# Editing a minibinder against a bacterial acyltransferase

The target is bacterial acyl-(acyl-carrier-protein)--UDP-N-acetylglucosamine O-acyltransferase.

Target sequence: MAYAHIAHDCVVGSNVIMANCATLAGHVEVDNYVIFGGLCAVHQFCRIGKYAFISGLTGIPKDVPPYIIAAGPRAKPYGLNVVGLERHNFSKEEILILKKAYRLLFRSSLPLNTSLKIIQEELEGKHIEELVDFITNSKRGICR

Starting binder: DNDLFEFEFEDGDFKEKIIAKENSLKADITVGKLKIIIDVDEKNDKAIANIDIKGTKKEQKKALKTIQAVKDIAKEEGMDLEVYVKLN

A model of the two together, with the target as the first chain:
Amino acid sequence: MAYAHIAHDCVVGSNVIMANCATLAGHVEVDNYVIFGGLCAVHQFCRIGKYAFISGLTGIPKDVPPYIIAAGPRAKPYGLNVVGLERHNFSKEEILILKKAYRLLFRSSLPLNTSLKIIQEELEGKHIEELVDFITNSKRGICR
Amino acid sequence: DNDLFEFEFEDGDFKEKIIAKENSLKADITVGKLKIIIDVDEKNDKAIANIDIKGTKKEQKKALKTIQAVKDIAKEEGMDLEVYVKLN
């Protein structure tokens, strides 16, 4: 896309789509299959997890977990990126498991560590492992 | 085929439609009562963005901060970007 900007020392994965004027500050990490809406801005040192969708005109001050929609002028999670997951052949079962994890993380009012513990005990799969690993290793914390 | 990218999603209070072409972007975004219309046109190595924001004053202030962040990074990277904002 024209006029998408990637500042210095960014790492950008495969199959990332950046709409016009999507802008990454320095030292941003973007995993595979992320889609940025136009005129979004990512604060330096943030990580954007795979298959995330970043809505247009979204400001991202913290890490965005994989598989979710981040939206609003200051990013908040607005659901699972079902459209993106379906387009990449995630099964209905895989999507349902991710929806359960999403609810525990963002809709339960539980502390983050409690939600992660429940997810690790009750949900299985490589996508769950990647989600937990991303959040556990987040240095800046995640958008909530 | 002019690098057309179309995305449309709606779930609860969130809706977004994007149509992006080689030298233009149109996006229509709804997040609750916040409505944002983005129109970017590029010509002669310059991008002109027209942004219409309907929402509370608090939401508008946050959107303006994001717009300023985009402008600051664009300037640092040598991008010629002009932004026009209409607040409703």

All structures and binding effects described here were predicted by computer, and none was measured in an experiment.

1. E6Q+F14L+E42Q weakened predicted binding, leaving no reliable placement on the target. In the binder's second strand, F14 had rested against target F53, S55, I69 and A71, while E42 had hydrogen-bonded to target N20 and E6 had no lasting partner. Leucine may have covered less of that broad patch than the ring did, but the edits were not tested separately.

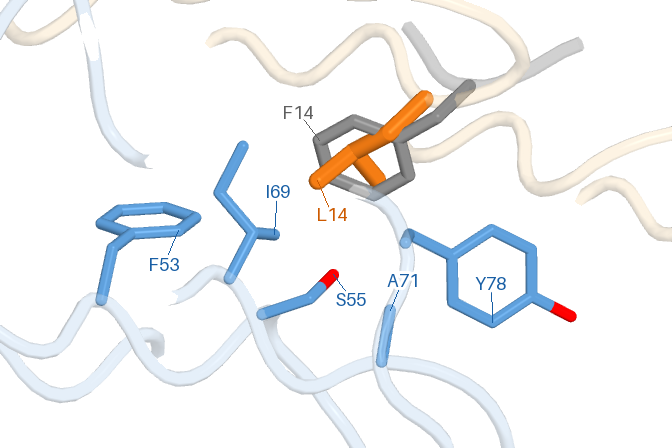
F14L beside target F53, S55, I69, A71 and Y78, with the old side chain in gray, the new one in orange and target residues in blue. The close-ups each come from a single predicted structure, whose polar contacts are dashed; the text goes by what most predictions agree on, which may be fewer bonds.

2. With S24P, the modelled interaction got weaker and its geometry uncertain. S24, in the third strand, had only grazed target N20. Proline lacks a backbone NH and restricts the chain, so it may have distorted the strand.

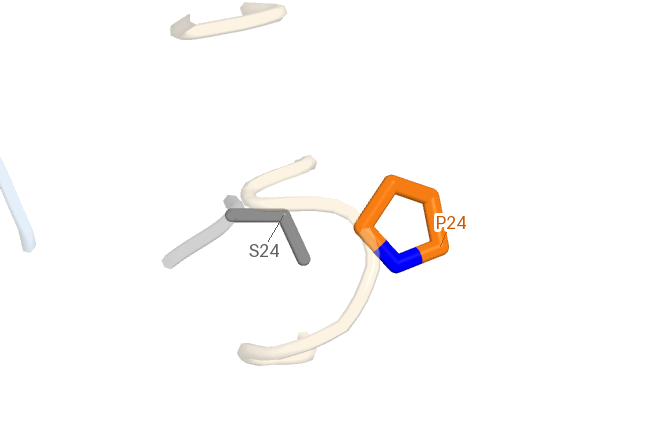
S24P laid onto the earlier pose, with no target residue close enough to draw.

3. G32D+L34I+D80F improved predicted binding and became the working design. Loop residue G32 had lacked a steady partner, whereas aspartate touched and hydrogen-bonded to target Y78. I34 kept leucine's contact with target P73, and position 80 went from brushing target Y3 to bonding with it through the binder's backbone. Either new bond could have helped, so no single edit can take the credit.

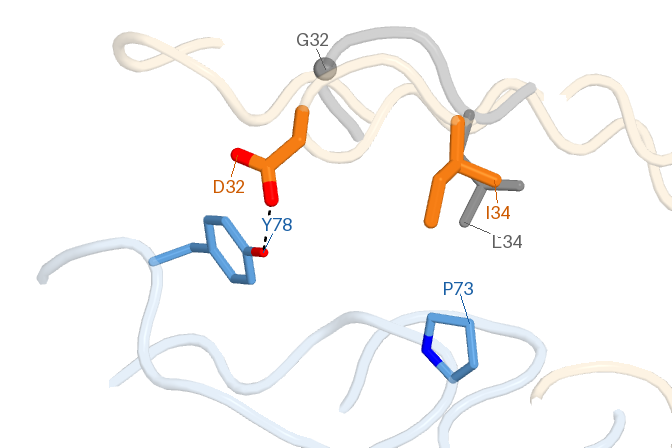
L34I and G32D with target P73 and Y78.

4. Predicted binding was much weaker with E16Q+I29Q+F80M, and no clear pose emerged. E16, in the second strand, had hydrogen-bonded to target S55 and the backbone of target G56. I29 also lay against G56, and F80 supplied the backbone bond to target Y3. Losing the carboxylate and putting a polar group nearby plausibly upset this patch, though the three effects cannot be separated.

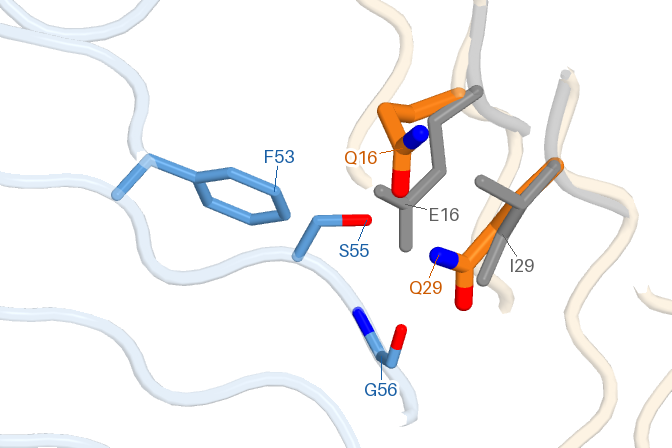
E16Q and I29Q laid onto the earlier pose, near target F53, S55 and G56.

5. T66W was predicted to diminish binding sharply, with no dependable complex. T66 sat on the binder's helix against target L57, where there was probably too little room for tryptophan's double ring.

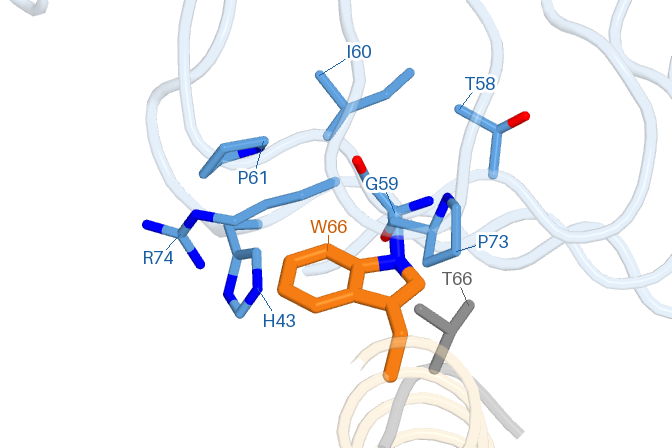
T66W near target T58, G59, P61 and P73.

6. E16R reduced predicted binding, and the binder adopted a different pose. Instead of glutamate's bonds at target S55 and G56, arginine bonded to target T23 and the backbone of target Y3, C21 and A22. The original site seemed to need a hydrogen-bond acceptor, a role arginine cannot fill.

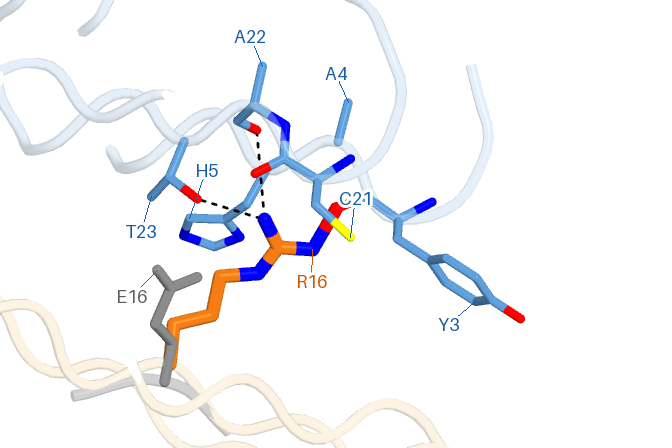
E16R near target Y3, H5, C21, A22 and T23, with the old binder laid onto the new pose.

7. The modelled interaction got far weaker with F9M, and the binder's position became doubtful. F9, in the first strand, had leaned on target I69. Methionine is also hydrophobic, which suggests that the ring's flat, rigid shape mattered.

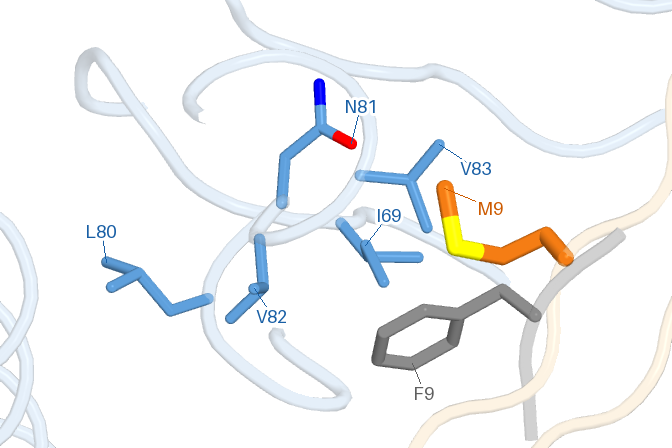
F9M near target I69, L80, V82 and V83.

8. I38G greatly reduced predicted binding and left the pose unresolved. From the fourth strand, I38 had covered target L39 and G56. Glycine probably opened a gap there and loosened the strand.

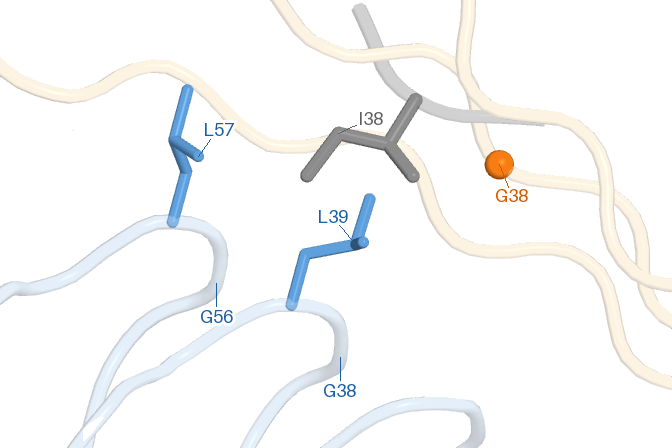
I38G laid onto the earlier pose, near target G38, L39, G56 and L57.

9. For E16D+V31S+I73V, predicted binding was much weaker, without a trustworthy pose. Aspartate kept the charge at 16 but may have been too short to reach target S55 and G56. The other edits removed nonpolar surface from V31, which had met target A71 and Y78, and I73, which had met target H5 and T23. Any of these could have been responsible.

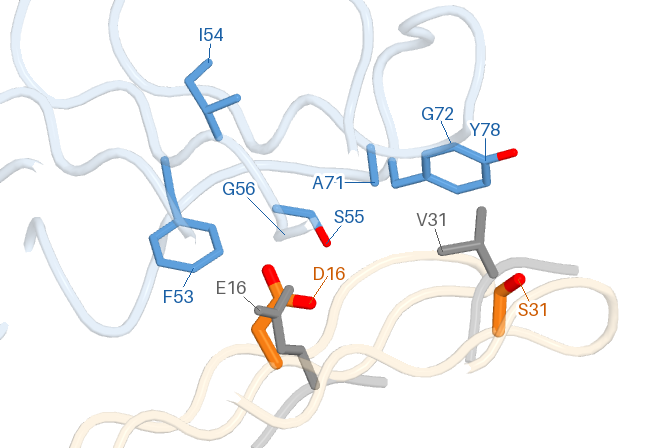
E16D and V31S laid onto the earlier pose, near target S55, G56, A71 and Y78.

10. F14V+V31I+A63E also weakened the modelled interaction severely, and no placement was convincing. F14 and V31 had shared target A71 and Y78, while the helix's A63 touched target P73. Shrinking the ring, enlarging its neighbor or placing a charge against proline might each have spoiled the fit.

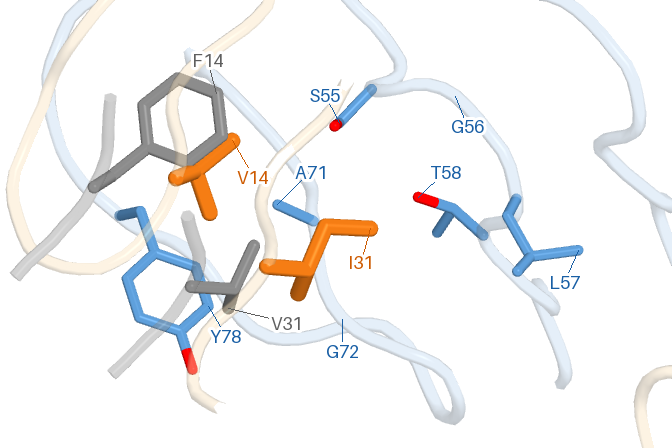
V31I and F14V laid onto the earlier pose, near target S55, A71, G72 and Y78.

11. With K21V, predicted binding was far weaker and the pose uncertain. K21, in the second strand, had only skimmed target M1 and N20, so its contacts do not explain a loss this large.

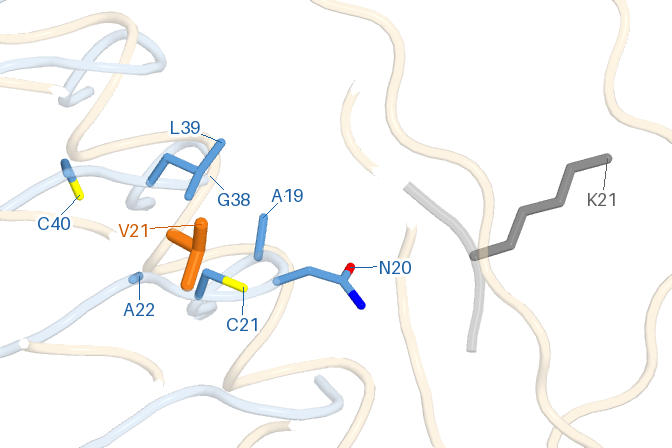
K21V laid onto the earlier pose, near target A19, N20, C21 and L39.

12. E42K was predicted to boost binding greatly and was carried forward. In the fourth strand, glutamate had touched target A2 and Y3, while lysine kept only Y3. Elsewhere, binder F5 gained target A19, binder F7 gained target I69, and the backbone of binder K21 bonded to target N20, which binder L25 no longer touched. The benefit may have come from a broader resettling, since lysine itself added no contact in this model.

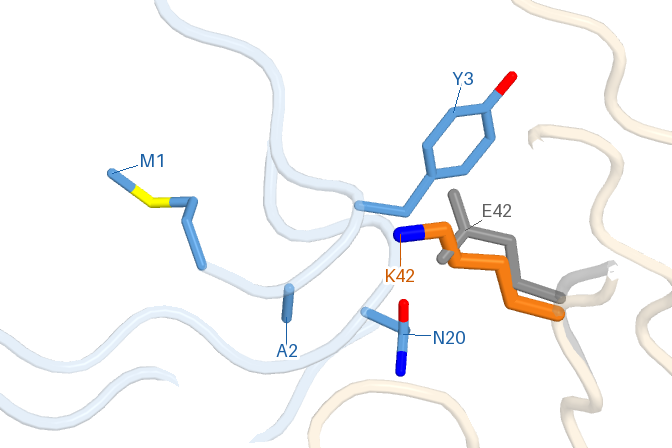
E42K with target M1, A2, Y3 and N20.

13. V31R made predicted binding much weaker. Valine, in the third strand, had nestled against target G72 and Y78, but arginine met only target A71. Binder F5 and F7 also lost some hydrophobic partners as first-strand contacts rearranged. A long, charged side chain apparently fitted this spot poorly.

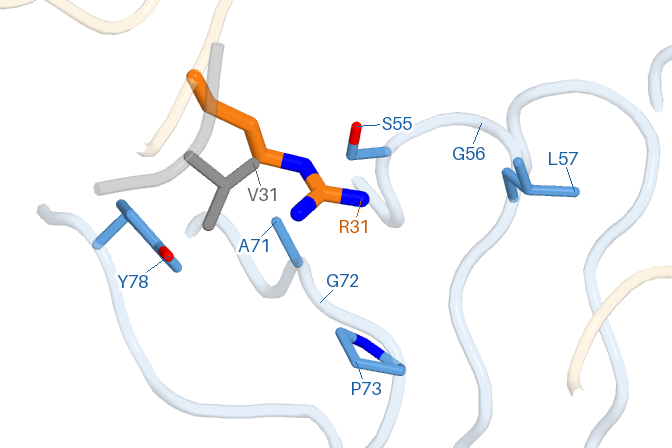
V31R near target A71, G72, P73 and Y78.

14. D11Y+I73K+A74R strongly reduced predicted binding. D11, in the first strand, had just reached target R107, whereas tyrosine lay along target Y78, G79, L80 and V82. On the helix, K73 added target H5 to the existing T23 contact, and the previously unengaged position 74 bonded to the backbone of target Y3. However, binder F5 lost target I35 and F53, and binder E6 lost its backbone bond to target R87. The new contacts seem to have come at the expense of better ones.

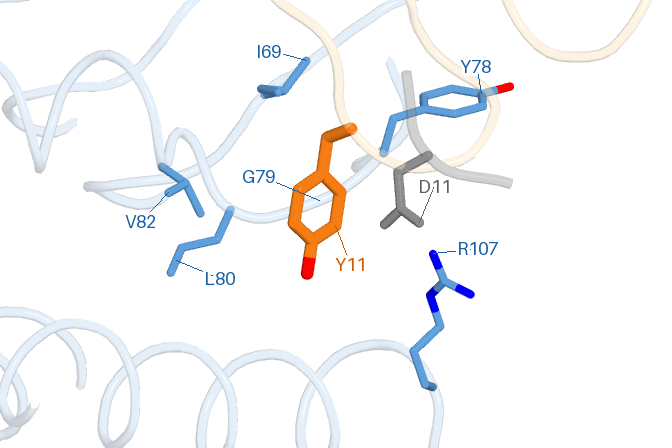
D11Y near target Y78, L80, V82 and R107.

15. M79V left predicted binding essentially unchanged and was not kept. In the loop after the helix, methionine had touched target Y3 and H5, while valine reached only Y3. Simply touching H5 from here appeared to be worth little.

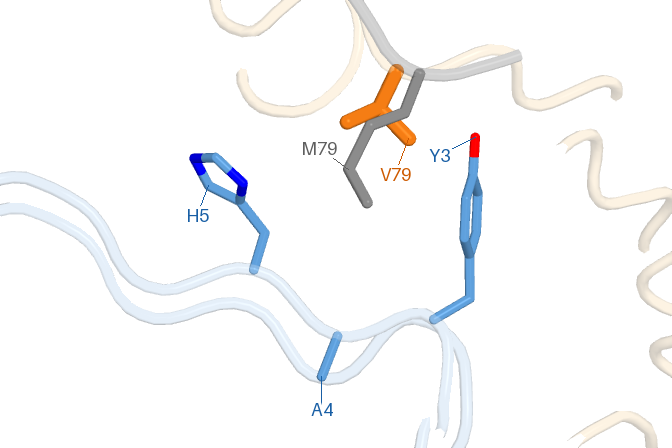
M79V with target Y3, A4 and H5.

16. With A47F, the modelled interaction stayed about the same, so the working design kept alanine. This fifth-strand position retained target Y3 and added target N20, but binder K42, D45 and F80 all lost their links to Y3. The gains and losses may have cancelled.

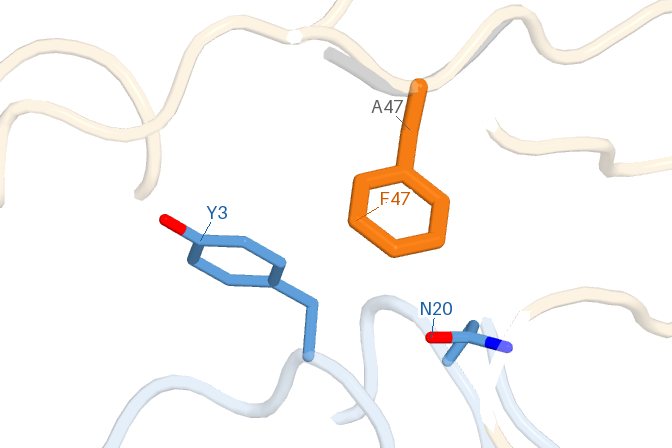
A47F with target Y3 and N20.

17. Predicted binding was stronger with M79D, which joined the working design. Aspartate kept methionine's contacts with target Y3 and H5 and added a hydrogen bond to H5. Binder L81 also reached Y3, although binder D45 lost its backbone bond there. Since valine had made no difference, the likely advantage was a polar partner for the histidine.

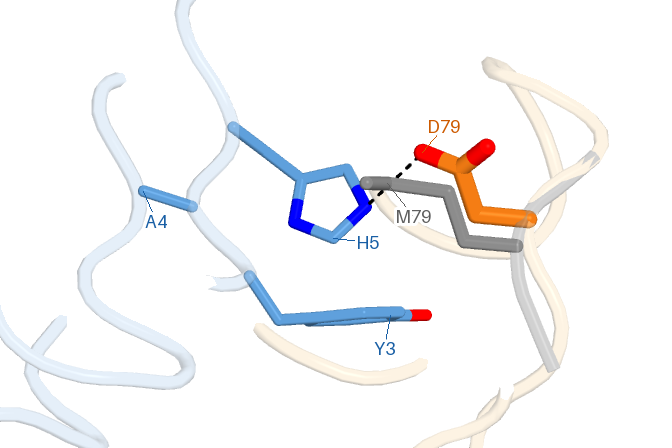
M79D with target Y3, A4 and H5.

18. L25W was predicted to diminish binding heavily and gave no settled pose. L25, in the third strand, had lain against target G37 and G38. Glycines let a side chain approach the target's backbone closely, probably leaving no space for tryptophan.

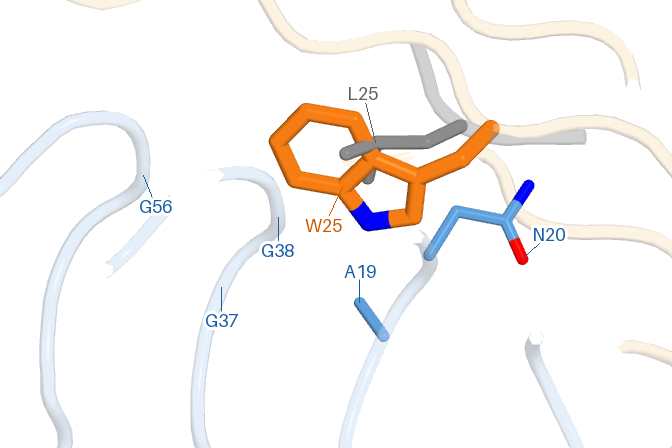
L25W laid onto the earlier pose, near target N20, G37 and G38.

The best design was candidate 17, carrying G32D+L34I+E42K+M79D+D80F. Its predicted binding was much stronger than the starting binder's, and its interface was modelled with confidence.

Final binder: DNDLFEFEFEDGDFKEKIIAKENSLKADITVDKIKIIIDVDKKNDKAIANIDIKGTKKEQKKALKTIQAVKDIAKEEGDFLEVYVKLN

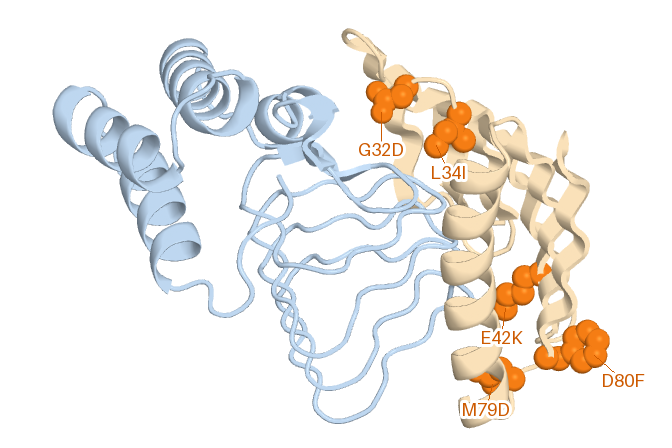
The final complex, with the target in pale blue, the binder in pale orange and side chains that differ from the start as orange spheres.

Against this target, the predictions favor a broad, closely fitted hydrophobic face. Binder phenylalanines at 5, 7, 9 and 14 covered the surface around target I17, F53, I69 and Y78, with the clearest evidence for a ring at 9. Binder L25, V31 and I38 supplied moderate nonpolar bulk, and the compact T66 sat against target L57 and G59.

The predictions also favor well-placed polar groups: binder E16 for target S55 and G56, and binder D79 for target H5. Binder D32 paired with target Y78, although that edit was never tested alone. At binder position 42, lysine was strongly preferred to glutamate, and in the final model it bonded to the backbone of target M1.

The models argue against tryptophan at binder positions 25 and 66, arginine at 16 and 31, glycine at 38, proline at 24 and valine at 21. Extra contacts did not raise predicted binding when they came at the cost of several existing ones.